Substitutions in a minibinder for a bacterial reactive intermediate/imine deaminase

The target is a bacterial reactive intermediate/imine deaminase: MKKAVVTDKSPKAIGPYSQAVKISDLVFVSGQIGNDPKTGEMVKGGINVQTRQVLKNLNEVLKAAGTAEKNVLKVTVYLTNMEDFPVVNGIYGKFFSEPYPARATVQVTRLPKDAIIEIECIAYKSSSHGHADDEGCCGGCC

The starting minibinder, which serves as the first reference, is: SLFERTAVAYERVRRFLQRLRRRVRRRAGGSGLGQRIIRALRRALAALDAAFFAYADDWFADNGFSFHHQ

Co-folded model of the target and the binder:
Amino acid sequence: MKKAVVTDKSPKAIGPYSQAVKISDLVFVSGQIGNDPKTGEMVKGGINVQTRQVLKNLNEVLKAAGTAEKNVLKVTVYLTNMEDFPVVNGIYGKFFSEPYPARATVQVTRLPKDAIIEIECIAYKSSSHGHADDEGCCGGCC
Amino acid sequence: SLFERTAVAYERVRRFLQRLRRRVRRRAGGSGLGQRIIRALRRALAALDAAFFAYADDWFADNGFSFHHQ
Repeated sequence: MKKAVVTDKSPKAIGPYSQAVKISDLVFVSGQIGNDPKTGEMVKGGINVQTRQVLKNLNEVLKAAGTAEKNVLKVTVYLTNMEDFPVVNGIYGKFFSEPYPARATVQVTRLPKDAIIEIECIAYKSSSHGHADDEGCCGGCC
Repeated sequence: SLFERTAVAYERVRRFLQRLRRRVRRRAGGSGLGQRIIRALRRALAALDAAFFAYADDWFADNGFSFHHQ
């Protein structure tokens, strides 16, 4: 019933987890940190560059799941320093659009690989069960 | 790379200004002069961030590396 999402365009799962899992019309994306999927190494440049890489990794997992950032419903942001929130928020606001996902932001003591930011999300993906209209050709009504 | 070196330098300056702001807040945060210095540092950080955001936006777009295009 549940299905794992796999892509080599985001850091590979190196433990007992999936990059994301989908079931019905929901996608649960594992927390992403700022490591580069090509090198496996944390990107240089602090919170600005790490945030951009995190969102890129997240976006690649969403695409592999058959959805996109516009369908994200809930986001959790983990920071090691809440003073970084304004920088994160500026980049985040360029990535998402209205209506914005529900969001929590928390400060934690430490993150994997000494990352300074981690983001996870839950997204919507329509389950196609053949309910798509047969194109009754009412499209001109728009 | 030039981008990586610039990004590292930006982060070092940013962290220095944050540490200085915290120090002023601890030592003089209850004074009018201390509050003026804290506001000036906040504005300097905002300006630094804005300049690097524009640079980083351009660099990612130019290098085929843009998450707003997916």

Every structure and binding outcome described here is predicted by computation rather than measured.

1. A7T is predicted to weaken binding. Ala7, in the binder's first helix, lies at the edge of contact with target Lys44, Gly45 and Val49. A branched side chain may fit poorly there, but the threonine candidate cannot be placed reliably, so the cause is uncertain.

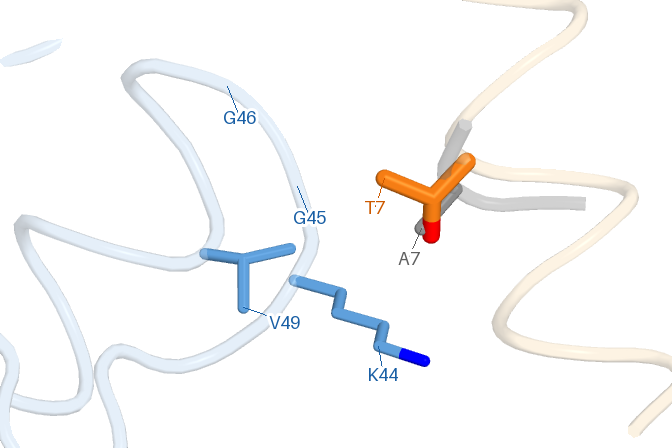
A7T beside target Lys44, Gly45, Gly46 and Val49, with the old side chain gray, the new one orange and target residues blue. Each close-up shows one of several predicted models, with close polar atoms joined by dashes; the discussion ignores those that don't recur across predictions.

2. F53D is predicted to strengthen binding greatly, and this candidate becomes the reference. In the binder's second helix, Phe53 rests against target Asn48, Val87, Gly90 and Ile91. Aspartate instead forms salt bridges with target Arg52 and Lys94, a hydrogen bond to Asn48 and a backbone hydrogen bond with Arg52. Binder Arg15 also gains a salt bridge with target Asp84, and binder Asp49 meets target Val87. Removing the bulky ring may let the helices settle better, which could matter as much as the added charge.

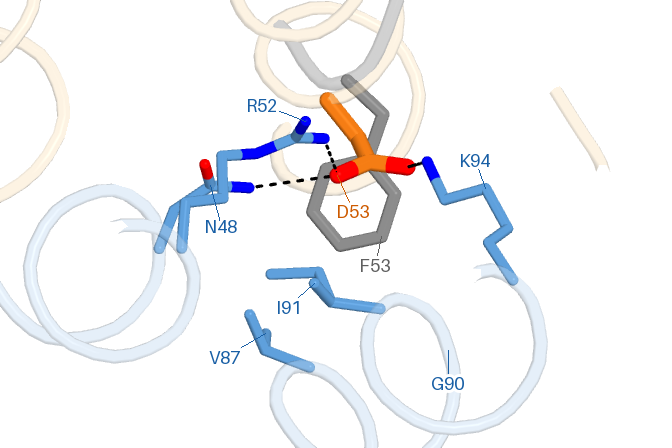
F53D among target Asn48, Arg52, Val87, Ile91 and Lys94.

3. F3V is computed to be strongly unfavorable. Phe3, early in the binder's first helix, leans on target Val49, whereas valine finds no lasting partner and is probably too short. A new hydrogen bond from binder Glu11 to the backbone of target Ile47 does not compensate.

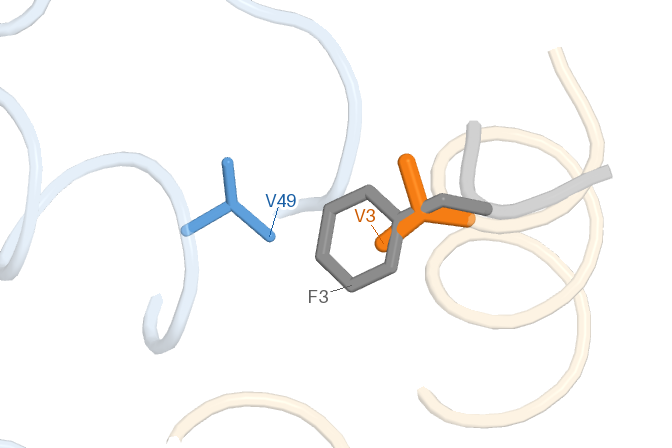
F3V beside target Val49.

4. With Q18L, the candidate is predicted to bind better and becomes the reference. Gln18, in the binder's first helix, only grazes target Asn81, Glu83 and Asp84, while leucine settles against Glu83. Even a charged residue has nonpolar carbons, and leucine plausibly benefits from covering them.

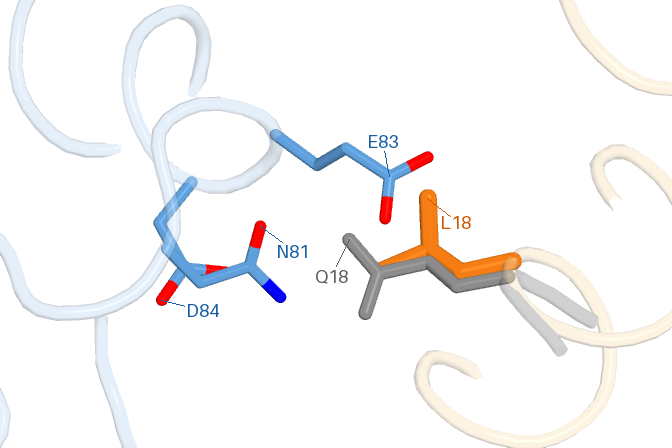
Q18L near target Asn81, Glu83 and Asp84.

5. E11Y is predicted to destabilize the complex. Glu11, in the binder's first helix, contacts Gly46 in a target loop, and tyrosine extends the contact to target Ile47 and Ile116. The added contacts do not explain the result, although the ring may be awkward to accommodate beside the loop.

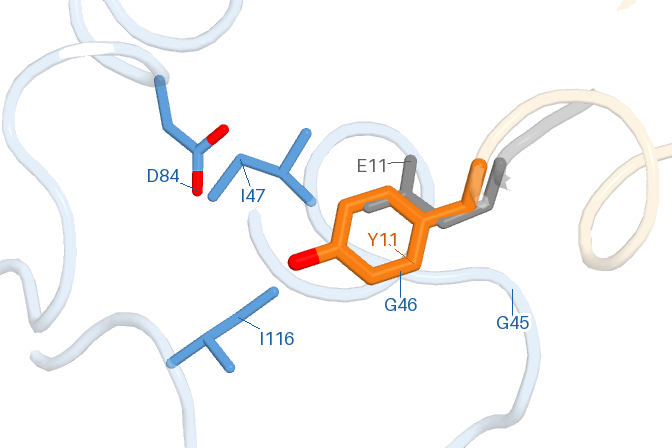
E11Y with target Gly45, Gly46, Ile47, Asp84 and Ile116.

6. F60V leaves predicted binding about the same, so the reference stands. Phe60, in the binder's second helix, lies against target Val49 and Arg52, while valine scarcely reaches Arg52. This ring's packing appears to contribute little.

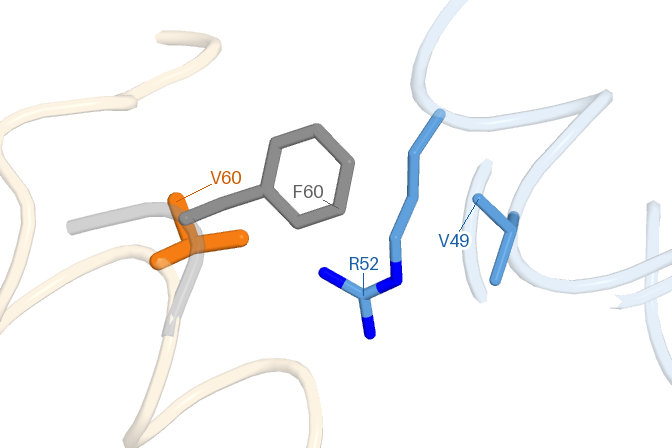
F60V beside target Val49 and Arg52.

7. F3V, now in a reference containing Leu18, is predicted to weaken binding. The binder again loses the contact between its Phe3 and target Val49. Agreement across both backgrounds supports a need for hydrophobic reach at this position.

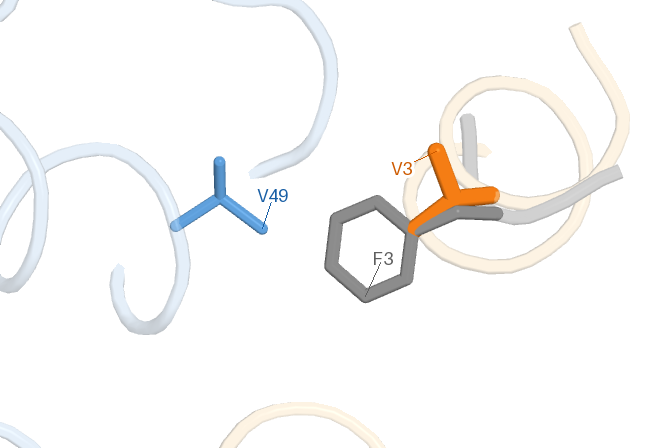
F3V and target Val49.

8. Together, E11D and F65W are predicted to stabilize the complex, and both enter the reference. The shorter Asp11 of the binder touches target Gly45 as well as Gly46. In the binder's terminal loop, Phe65 contacts target Lys56 and Asn59, whereas tryptophan contacts Leu55, Lys56 and Phe95. A closer fit at the glycines or better hydrophobic burial could be responsible, but neither substitution is tested alone.

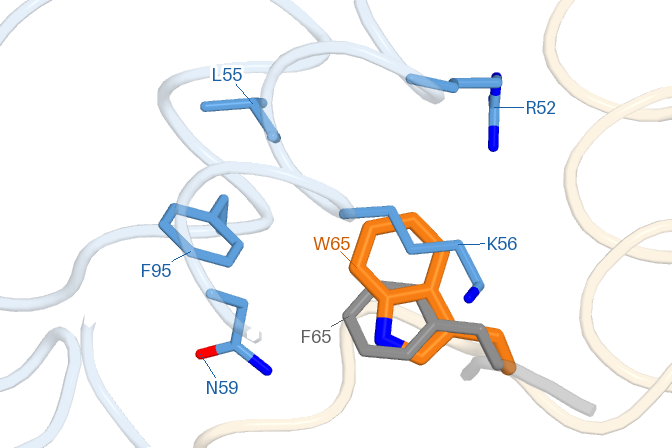
F65W among target Arg52, Leu55, Lys56, Asn59 and Phe95.

9. D53M with W65F is computed to be roughly neutral and is not kept. Methionine exchanges the polar bonds of binder Asp53 for packing against target Ile91. Binder Phe65 retains target Lys56 and Phe95 but trades Leu55 for Asn59. Elsewhere, binder Arg25 pairs with target Glu83, while binder Ala56 and His69 lose packing. The salt bridges of binder Asp53 thus seem replaceable, at least in this combination.

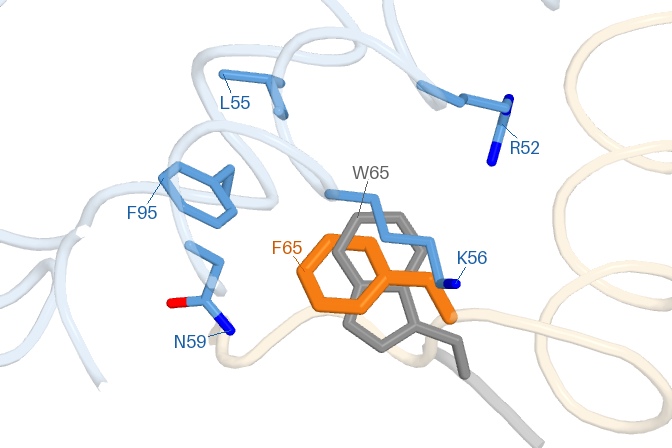
W65F among target Arg52, Leu55, Lys56, Asn59 and Phe95.

10. R21I makes little difference to predicted binding, and the reference keeps arginine. In the binder's first helix, both Arg21 and its neighbor Arg22 form salt bridges with target Glu83. These disappear, and isoleucine makes no persistent contact. Binder Arg42 pairs with the same glutamate instead, perhaps offsetting the loss.

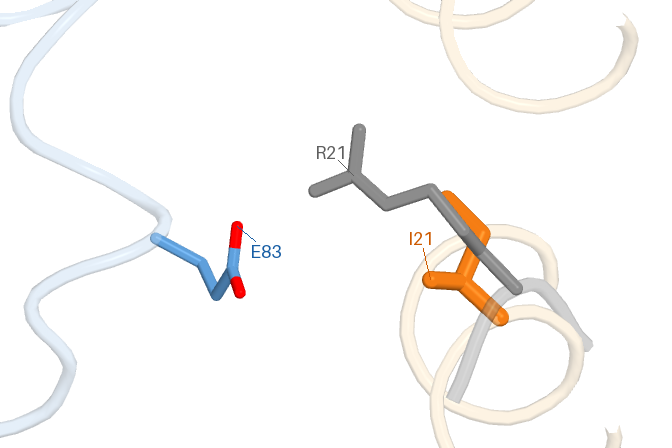
R21I beside target Glu83.

11. The candidate carrying L18K and W65Q is predicted to bind worse. Binder Lys18 replaces leucine's packing against target Glu83 with a salt bridge to Asp84. Binder Gln65 keeps target Lys56 but loses Leu55 and Phe95, and binder His69 loses its packing against target Glu69. Both substitutions sacrifice nonpolar surface, a likely cost that cannot be assigned to either alone.

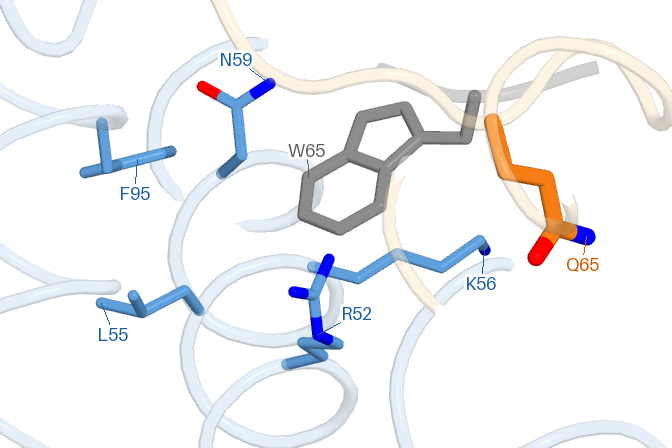
W65Q near target Leu55, Lys56, Asn59 and Phe95.

12. Combining D53M and W65Y leaves predicted binding essentially unchanged, and neither is retained. Binder Met53 again gives up polar bonds to meet target Ile91, while binder Tyr65 only brushes target Lys56. Binder Ala56, Phe67 and His69 each lose some packing. Compensation may come from a salt bridge between binder Glu4 and target Lys44, and a backbone hydrogen bond between binder Phe67 and target Asn59.

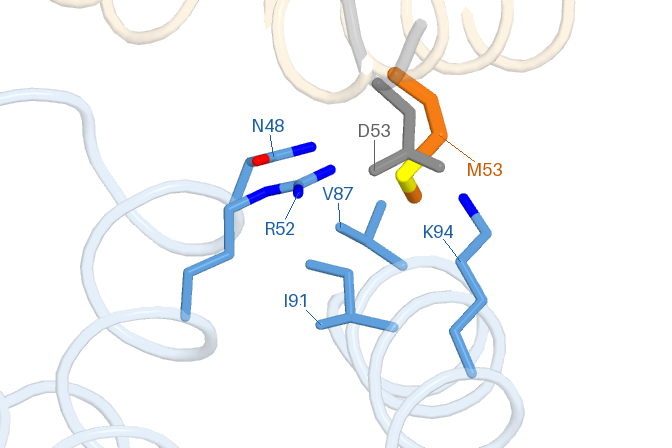
D53M among target Asn48, Arg52, Val87, Ile91 and Lys94.

13. A7H with H69V is predicted to destabilize the complex severely. Binder His7 presses against target Lys44, Gly45 and Val49, which alanine only skims, and hydrogen-bonds to the Lys44 backbone. Nearby, binder Asp11 exchanges its packing for a hydrogen bond to the backbone of target Gly46. In the binder's terminal loop, His69 hydrogen-bonds to target Glu69 and lies against it and Phe95, whereas valine merely grazes target Lys94. Crowding at the first site, lost contacts at the second, or both may be responsible.

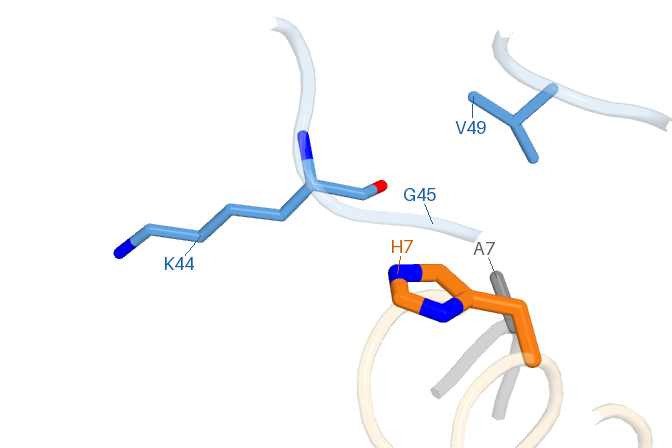
A7H beside target Lys44, Gly45 and Val49.

14. R21K is computed to be about neutral and is not adopted. Lysine preserves the positive charge and the salt bridge to target Glu83, although binder Arg22 loses its own. As with isoleucine, the exact pairing around this glutamate seems to matter little.

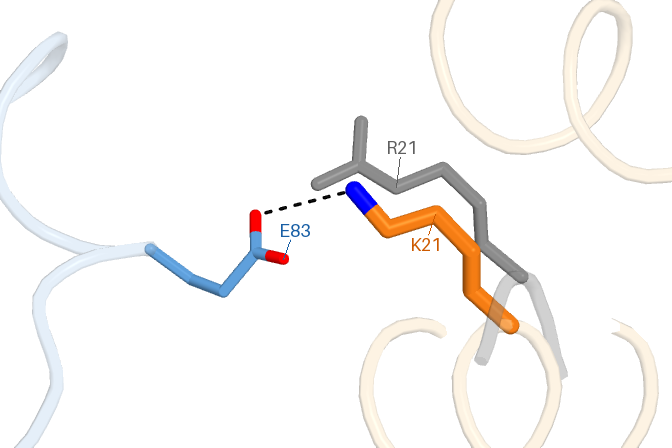
R21K beside target Glu83.

15. F52S is predicted to weaken binding greatly. Phe52, in the binder's second helix, covers target Asn48 and Val49. Serine makes hydrogen bonds with that asparagine, but binder Asp53 loses its bond to it. These small polar contacts, even with a new contact between binder Trp65 and target Asn59, apparently cannot replace the ring's broad surface.

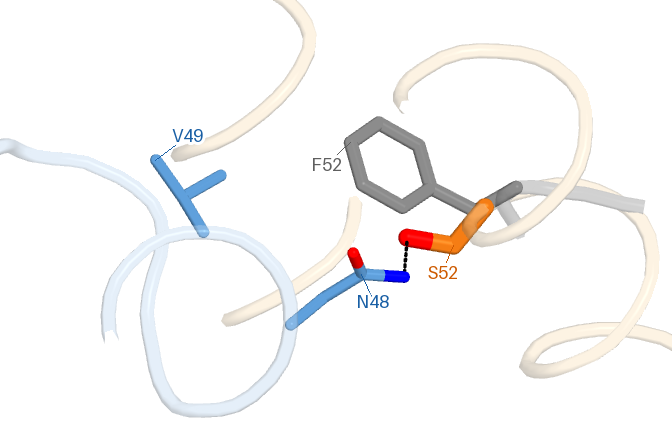
F52S with target Asn48 and Val49.

16. F3Y is computed to be unfavorable. Binder Phe3 sits against target Val49, but tyrosine makes only marginal contact. An aromatic ring alone seems insufficient, perhaps because the added hydroxyl prefers water and shifts the ring away.

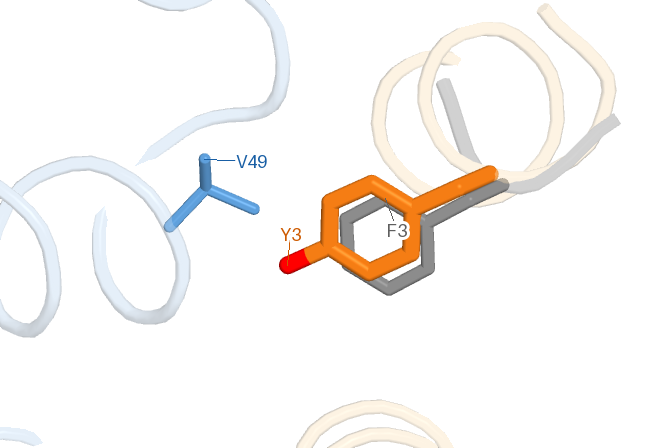
F3Y beside target Val49.

17. The D11T candidate is predicted to bind worse. Binder Asp11 fits against target Gly45 and Gly46; threonine keeps the Gly46 contact and hydrogen-bonds to the Gly45 backbone. Binder Ala7 now meets target Gly45, and binder His69 shifts its packing from target Glu69 to Ser97. The contacts offer no clear explanation, though branching or lost charge may contribute.

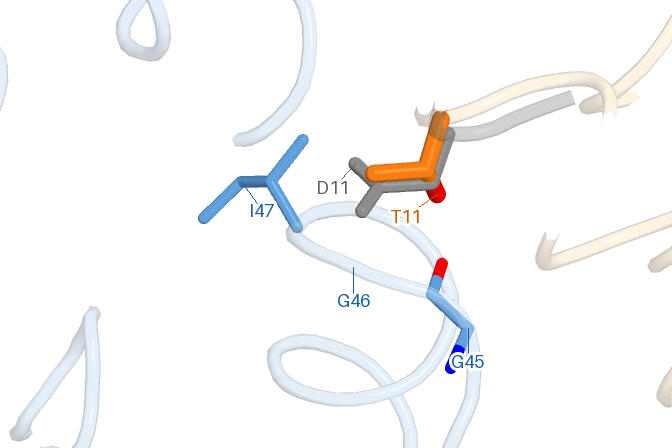
D11T beside target Gly45, Gly46 and Ile47.

18. F67W has no appreciable effect on predicted binding and is not kept. Either ring, in the binder's terminal loop, contacts target Arg52, Leu55, Ile91 and Phe95, although tryptophan loses Lys94. Binder Trp65 gains contact with target Arg52, while binder His69 loses packing against target Glu69. The site seems to accept a larger ring without rewarding it.

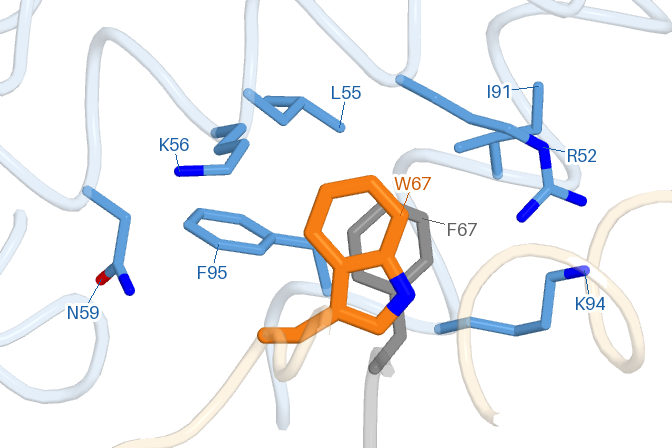
F67W among target Arg52, Leu55, Ile91, Lys94 and Phe95.

The best design overall is candidate 8, which carries E11D, Q18L, F53D and F65W and is predicted to bind far better than the starting minibinder: SLFERTAVAYDRVRRFLLRLRRRVRRRAGGSGLGQRIIRALRRALAALDAAFDAYADDWFADNGWSFHHQ

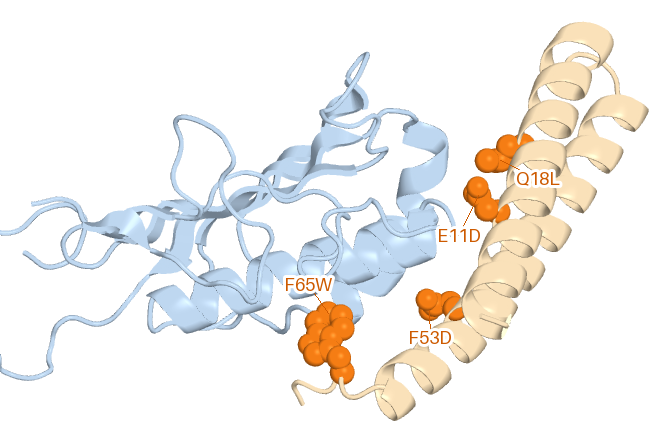
The final complex, with the target pale blue, the binder pale orange and side chains that differ from the start as orange spheres.

The predictions favor a binder that covers target Val49 with Phe3 and Phe52. At binder position 53, aspartate, facing target Asn48, Arg52 and Lys94, is much preferred to phenylalanine, although methionine is tolerated in the combinations tried. Leucine suits binder position 18, against target Glu83. Beside the target's Gly45 and Gly46, the preferred binder residues are a small Ala7 and a short, acidic Asp11. The favored terminal loop gathers Trp65, Phe67 and His69 around target Phe95, though their separate contributions are unresolved. Binder positions 21 and 60 tolerate the changes tried, and position 67 also accepts tryptophan.

The predictions disfavor valine or tyrosine at binder position 3, serine at 52, threonine at 7, and tyrosine or threonine at 11, as well as the pairs L18K with W65Q and A7H with H69V. Several of these add a hydrogen bond or salt bridge, so a new polar contact is best weighed against the packing it displaces.